Replacements in a nanobody against a Sel1 repeat protein

The target is a Sel1 repeat family protein from Saccharophagus degradans.

Target sequence: MYSIGLGYGFAGKHNLEKAYYILAAAEEVPAAYLALGNIYRESDMDQAIAWYVRFANTKSEGYGYGAYMLSGIYQKLEQPEKASYWLSVCIESSMGADCVK

Starting nanobody, numbered sequentially along the chain: EVQLVESGGGLVQPGGSLRLSCAASGRSISFYSMAWFRQAPGQEREFVAGINGVGGYTLYADSVRGRFTNSRDNSKNTLYLQMNSLRAEDTAVYYCAAVDLDKFSLPGRPDGIDYWGQGTLVTVSS

This is the structural model for those sequences.
């Protein structure tokens, strides 16, 4: 399901892309959680946060990027304790120093 | 912003192999989904292979599936395309492309690619 969504994304068919990421998330594919976080970030911040948290908690390859996004979100929400927490999660990941950019 | 430089192109006989590299600088490729495109003379630029920025998922155009392998090495900040069983129809300029991961899942629009390399020429000729 996720790779099908990815193919529709490259083809510019974003409605189908989103639909397949939803299906992939129901099958617990971690990369789909990040994709859904990105999709909702501009329209429904609470849902975006939930998807990014779900992704980061998988500790799967790339989870640090989810934590990177959460740190930035909580900085904008003026919640510095949560922002610091997620920054530390990002720094512990393979992203390391890239987290502070 | 990231800068992308392709290398590894050249002249090869049908059935041969080449490995293309896309060296990135300025920012870590951990922030991008990345892809290879190609453009033959007189034709539109076409998708060849993609790899998402997280999770290592890869996607191939039907014309190259089973012959080409896309991979990335974040520690070297480099994207690779291993091309085997090359055919005359694979002759093209090959471009590396990158899209910020914070975009709506992937660049799908013609103007959706954020960064392009300059390209490297692959010629498959007997």
């Amino acid at each position: 399901m996720y790779s099908i969504g990815l193919g529709y994304g490259f083809a510019g068919k974003h409605n189908l892309e989103k639909a397949y990421y939803i299906l992939a998330a129901a099958e617990e594919v971690p990369a789909a959680y990040l994709a859904l976080g990105n999709i909702y970030r501009e329209s429904d911040m609470d849902q975006a946060i939930a998807w990014y948290v779900r992704f980061a908690n998988t500790k799967s390859e790339g989870y640090g990027y989810g934590a990177y996004m959460l740190s930035g979100i909580y900085q904008k929400l003026e919640q510095p304790e949560k922002a610091s927490y997620w920054l530390s999660v990002c720094i512990e990941s393979s992203m390391g120093a890239d987290c502070v950019k | 912003e990231v800068q992308l430089v392709e290398s590894g192109g050249g002249l090869v006989q049908p059935g041969g192999s080449l490995r293309l590299s896309c060296a990135a600088s300025g920012r870590s490729i951990s922030f991008y989904s990345m892809a290879w495109f190609r453009q033959a003379p007189g034709q539109e630029r076409e998708f060849v292979a993609g790899i998402n920025g997280v999770g290592g998922y890869t996607l191939y155009a039907d014309s190259v599936r089973g012959r080409f392998t896309n991979s990335r090495d974040n520690s070297k900040n480099t994207l690779y395309l291993q091309m085997n069983s090359l055919r005359a129809e694979d002759t093209a300029v090959y471009y590396c492309a990158a899209v910020d991961l914070d975009k709506f899942s992937l660049p799908g629009r013609p103007d959706g690619i954020d960064y392009w390399g300059q390209g490297t020429l692959v010629t498959v000729s007997s």

Every structure and outcome here comes from computational prediction and an assessment of the modelled interface, not from measurement.

1. Q: What does D102Y do in the binder's CDR3? A: It is predicted to boost binding, and this candidate becomes the incumbent. Asp102 made backbone hydrogen bonds to the target's Arg41 and Tyr65 and packed against its Met69. Tyr102 keeps the Tyr65 and Met69 contacts but loses the Arg41 bond. A ring may suit the greasy methionine better than a carboxylate does, though the contacts alone show no gain.

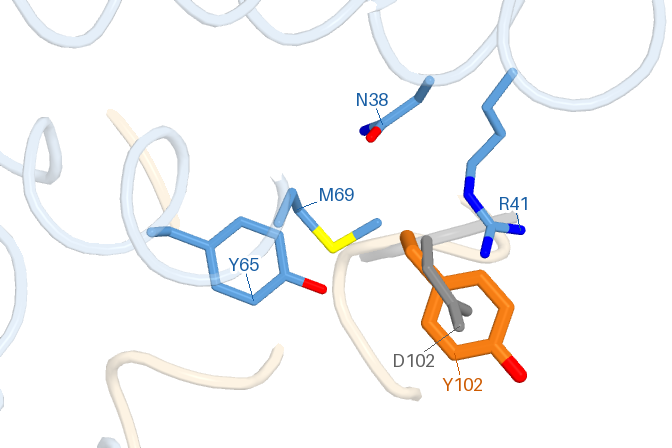
D102Y beside the target's Asn38, Arg41, Tyr65 and Met69, with the old side chain gray, the new one orange and target residues blue. Only one of the repeated predictions is pictured each time, with dashes for its possible hydrogen bonds; the text follows the consensus of the predictions, so the two can differ.

2. Q: How does P107I, further along CDR3, fare? A: Predicted affinity decreases, so the incumbent stays. Pro107 only grazed the target's Phe10, and Ile107 rests against it. However, the binder's Tyr102 trades the target's Met69 for Asn38, suggesting that the added contact comes with a shift in the loop.

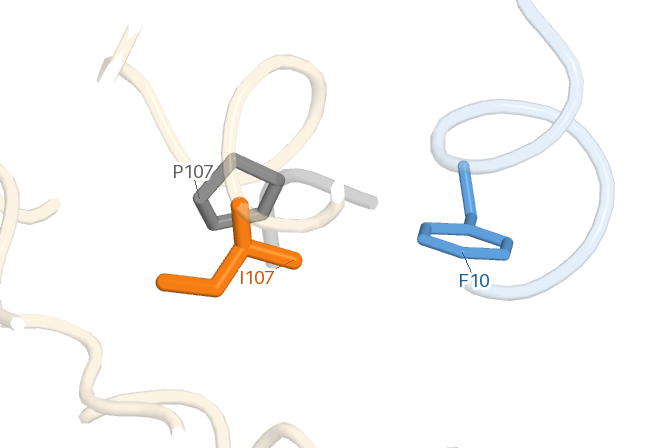
P107I near the target's Phe10.

3. Q: What follows from combining L101A, Y102S and G108T in CDR3? A: Together they are predicted to diminish binding, and none is kept. Ala101 retains leucine's contacts with the target's Asn38 and Tyr65, while Thr108 settles against its Phe10. Ser102 gains a hydrogen bond to the target's Arg41 but leaves Met69. Shrinking neighbouring side chains may sacrifice buried surface, although no single replacement can be blamed.

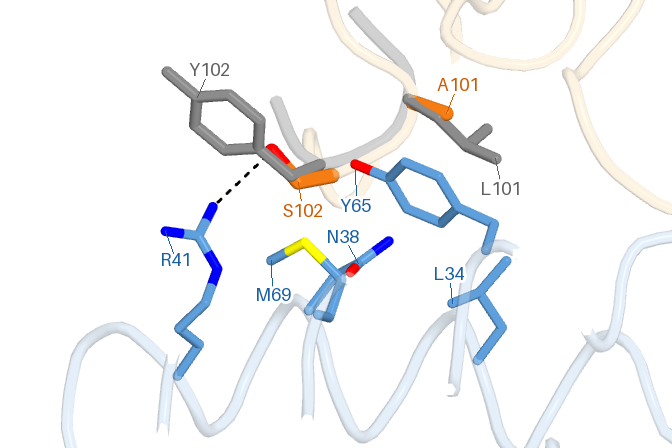
Y102S and L101A with the target's Leu34, Asn38, Arg41, Tyr65 and Met69.

4. Q: What happens with F31Y, which adds a hydroxyl in CDR1? A: Predicted affinity decreases sharply, and the incumbent stands. Phe31 nestled among the target's Tyr65, Tyr68, Met95 and Asp98. The candidate cannot be placed reliably on the target, so its contacts are unknown. Perhaps this site has no room or partner for a polar tip.

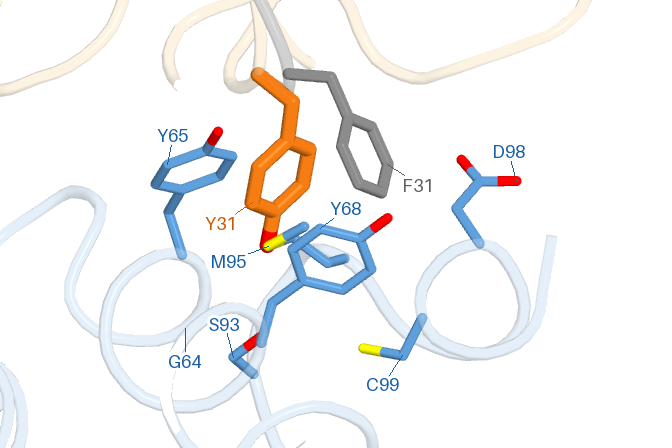
F31Y laid onto the earlier design's pose, near the target's Tyr65, Tyr68, Met95 and Asp98.

5. Q: What is the effect of L101M in CDR3? A: This replacement is predicted to boost binding and is carried forward. Like leucine, Met101 packs against the target's Tyr65 and makes a backbone hydrogen bond to its Asn38. Next door, the binder's Tyr102 now leans on the target's Arg41. The flexible methionine may help this stretch of loop settle.

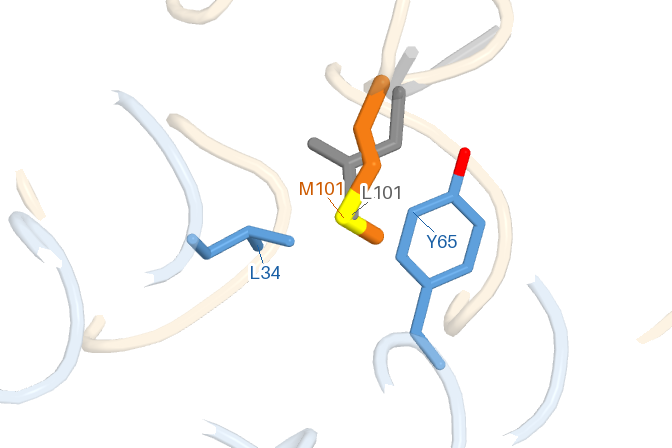
L101M beside the target's Leu34 and Tyr65.

6. Q: How about F31L in CDR1 with G108R in CDR3? A: Predicted affinity decreases, and both are dropped. Leu31 still touches the target's Tyr65, Met95 and Asp98 but misses Tyr68, to which the binder's Arg27 also loses its hydrogen bond. Arg108 reaches the target's Phe10 and bonds to its backbone. That gain may not repay the loosening around Tyr68.

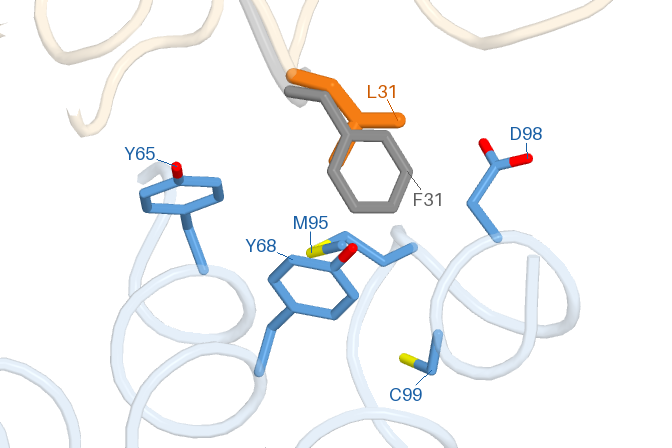
F31L among the target's Tyr65, Tyr68, Met95, Asp98 and Cys99.

7. Q: What comes of pairing N52K in CDR2 with S105H in CDR3? A: The pair is predicted to diminish binding, leaving the incumbent in place. Lys52 gives up asparagine's hydrogen bond to the target's Tyr2 and lies against its Leu6. His105 meets the target's Gly9 and His14, where serine had only faint contacts nearby. The binder's Phe104 gains contacts, but its Tyr102 and Leu106 lose some. A charge beside a leucine or a rearranged CDR3 could be responsible.

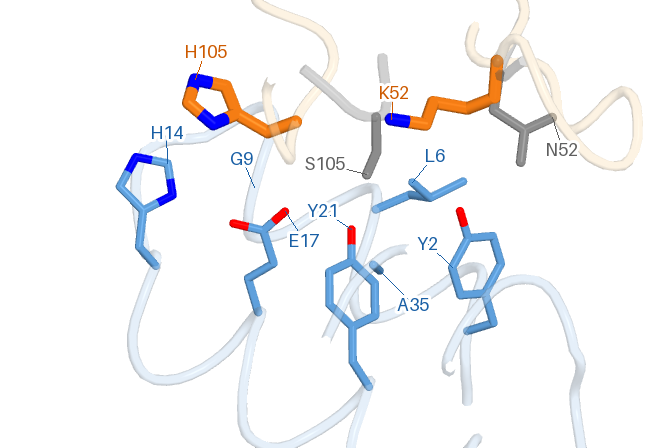
S105H and N52K near the target's Tyr2, Leu6, Gly9 and His14.

8. Q: What do V54I in CDR2 and D100E in CDR3 do together? A: Predicted affinity increases, giving a new incumbent. Val54 touched the target's Ala31 and Leu34, whereas Ile54 touches Leu34 and Gly62. Neither acid at binder position 100 holds a steady contact, and the binder's Met101 loses its bond to the target's Asn38. Isoleucine may fill its nonpolar niche better, but the credit cannot be divided.

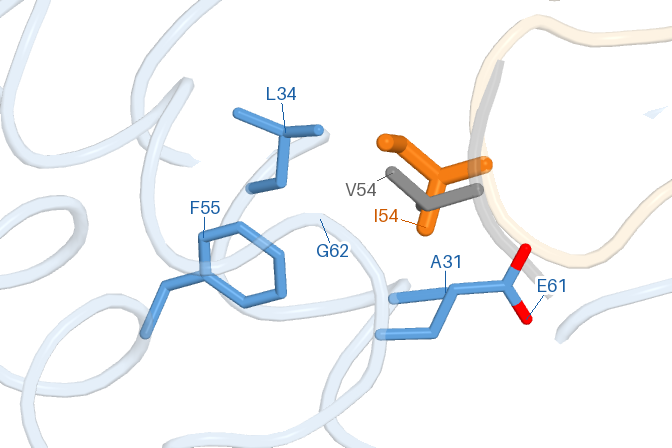
V54I with the target's Ala31, Leu34, Phe55, Glu61 and Gly62.

9. Q: How does CDR3 respond to P107Y and G108L? A: Predicted affinity decreases, so neither is retained. Both new side chains press against the target's Phe10, which proline and glycine scarcely reached. The contacts do not explain the decline, though replacing those residues could disturb the loop's shape.

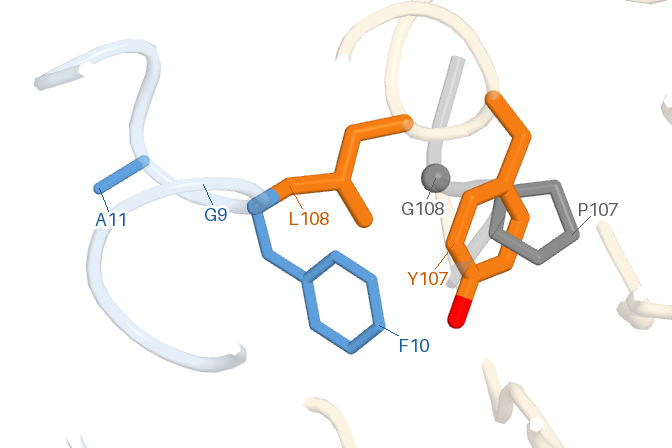
P107Y and G108L by the target's Gly9, Phe10 and Ala11.

10. Q: What does Y102Q change in CDR3? A: It is predicted to diminish binding, and Tyr102 stays. Gln102 preserves the packing with the target's Arg41 and Met69 and the backbone bond to its Tyr65. It even adds contact with Asn38 and a side-chain bond to Tyr65. A broad ring presumably offers something here that extra polar contacts cannot replace.

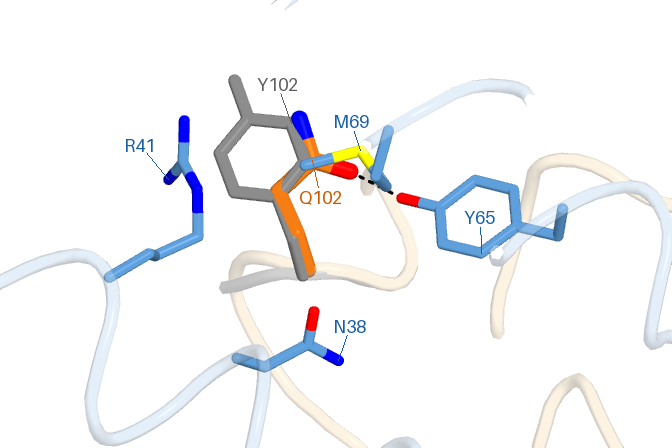
Y102Q with the target's Asn38, Arg41, Tyr65 and Met69.

11. Q: What results from Y57L in CDR2 with M101L in CDR3? A: Predicted affinity decreases, and the incumbent is unchanged. Leu57 keeps tyrosine's contacts with the target's Ser3 and Leu6 and adds Tyr2. Leu101 stays against the target's Tyr65 and restores the backbone bond to Asn38. The binder's Leu106 loses the target's Leu6, but the contacts offer no clear explanation.

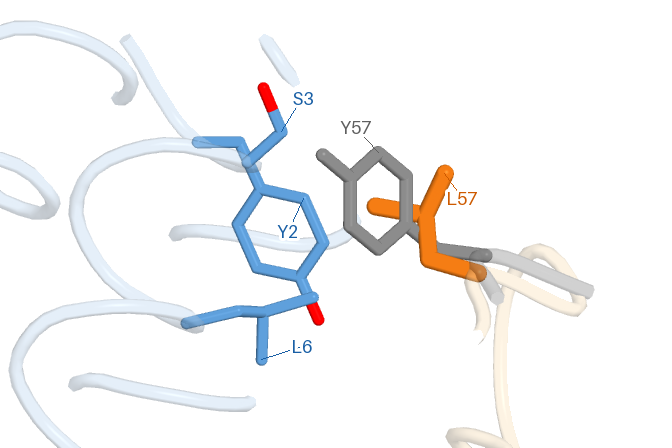
Y57L near the target's Tyr2, Ser3 and Leu6.

12. Q: How does M101V fare in CDR3? A: The candidate is predicted to diminish binding and is set aside. Val101 touches the target's Tyr65, as methionine did. Being shorter and branched next to the backbone, it probably covers that ring less well.

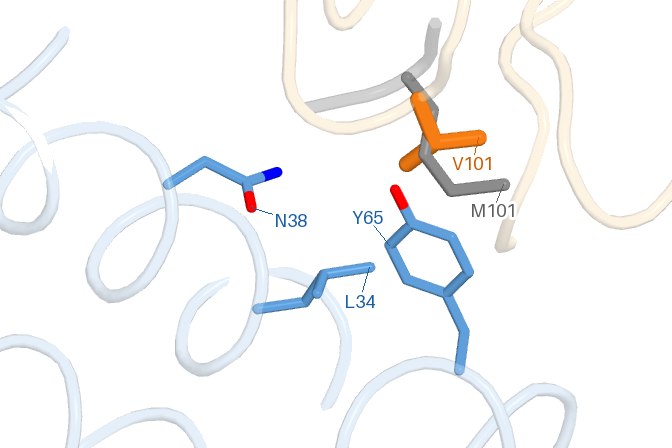
M101V beside the target's Leu34, Asn38 and Tyr65.

13. Q: What does F31M do in CDR1? A: Predicted affinity is essentially unchanged, and the incumbent keeps Phe31. Met31 holds the target's Tyr68, Met95 and Asp98 but lets go of Tyr65, while the binder's Arg27 gains contact with the target's Lys101. A long, pliable, nonpolar side chain seems able to stand in for the ring.

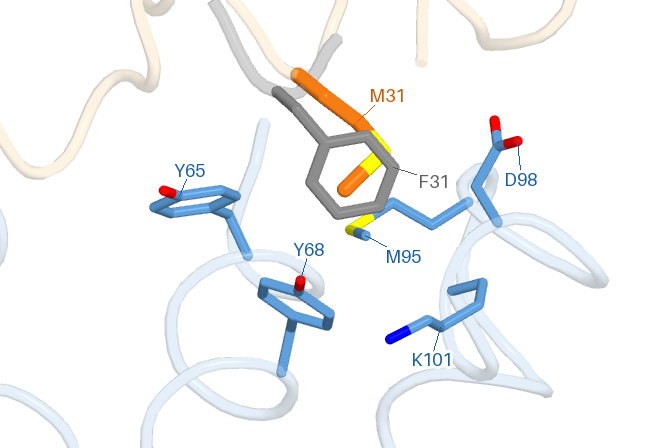
F31M with the target's Tyr65, Tyr68, Met95, Asp98 and Lys101.

14. Q: What happens when N52Y in CDR2 joins M101L and P107I in CDR3? A: The combination is predicted to boost binding and becomes the incumbent. The binder's Tyr52 exchanges a hydrogen bond to the target's Tyr2 for packing against Leu6. Leu101 regains the backbone bond to the target's Asn38, and Ile107 covers its Phe10. In CDR1, Gly26 and Arg27 form new bonds to the target's Lys101. P107I alone and M101L with Y57L had lowered predicted affinity, so Tyr52 is a tempting explanation, but it is never tested by itself.

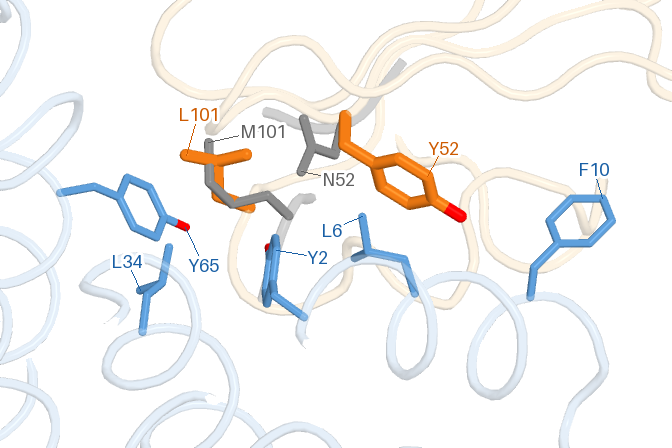
M101L and N52Y with the target's Tyr2, Leu6, Phe10, Leu34 and Tyr65.

15. Q: What about R27G in CDR1 with L101I and F104A in CDR3? A: Predicted affinity decreases steeply, and all are discarded. Gly27 abandons arginine's contacts with the target's Tyr68, Asp98 and Lys101. Ala104 vacates the patch formed by the target's Leu6, Tyr21 and Ala35. Ile101 still meets the target's Tyr65 but loses the Asn38 bond, and the binder's Ser28, Gly55 and Tyr102 lose backbone bonds too. Removing large side chains at separate sites probably loosens the whole interface.

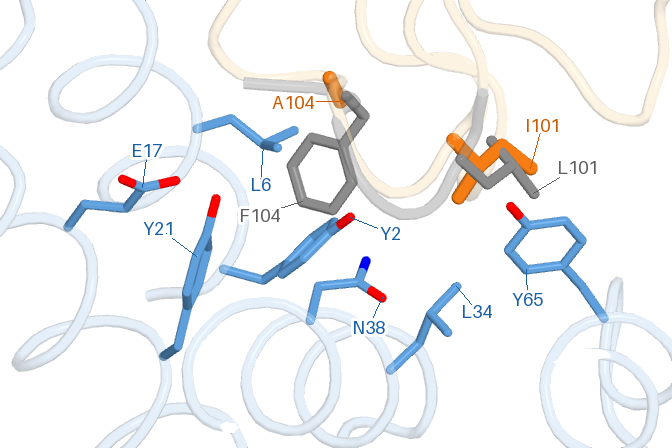
F104A and L101I near the target's Leu6, Tyr21, Asn38 and Tyr65.

16. Q: How do F31V in CDR1, L59F in CDR2 and Y102F in CDR3 fare together? A: They are predicted to diminish binding greatly, so the incumbent remains. Val31 retains only the target's Met95, losing Tyr65, Tyr68 and Asp98. Phe59 adds the target's Leu6 to its Phe10 contact, and Phe102 keeps tyrosine's contacts. An underfilled site around Val31 is the likeliest cause, though it is not isolated.

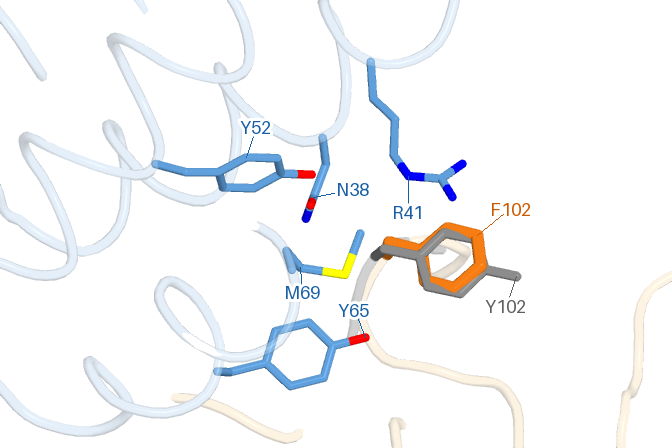
Y102F with the target's Asn38, Arg41, Tyr52, Tyr65 and Met69.

The best design overall is candidate 14, which carries N52Y, V54I, D100E, D102Y and P107I and has far higher predicted affinity than the start.

Final sequence: EVQLVESGGGLVQPGGSLRLSCAASGRSISFYSMAWFRQAPGQEREFVAGIYGIGGYTLYADSVRGRFTNSRDNSKNTLYLQMNSLRAEDTAVYYCAAVELYKFSLIGRPDGIDYWGQGTLVTVSS

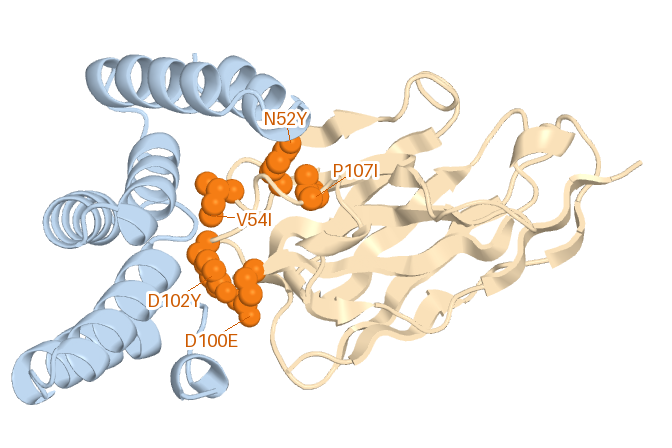
The final complex, with the target pale blue, the binder pale orange and side chains that differ from the start as orange spheres.

Against this target, the predictions favor large, mostly nonpolar side chains at several sites. Binder position 31 wants phenylalanine or methionine against the target's Tyr68 and Met95. Position 101 suits methionine or leucine against the target's Tyr65, and position 102 favors tyrosine beside its Arg41 and Met69.

The best model also rests the binder's Tyr52, Tyr57 and Phe104 on the target's Leu6, and Ile54 on its Leu34. The binder's Arg27 bonds to the target's Tyr68 and Lys101, and Glu100 to its Tyr65. Support for these choices comes only from combined replacements.

The predictions argue against tyrosine at binder position 31, valine at 101 and glutamine at 102, and less directly against shrinking 27, 31 or 104. They also caution against adding bulk at 107 or 108 merely to reach the target's Phe10, since extra contacts do not reliably raise predicted affinity.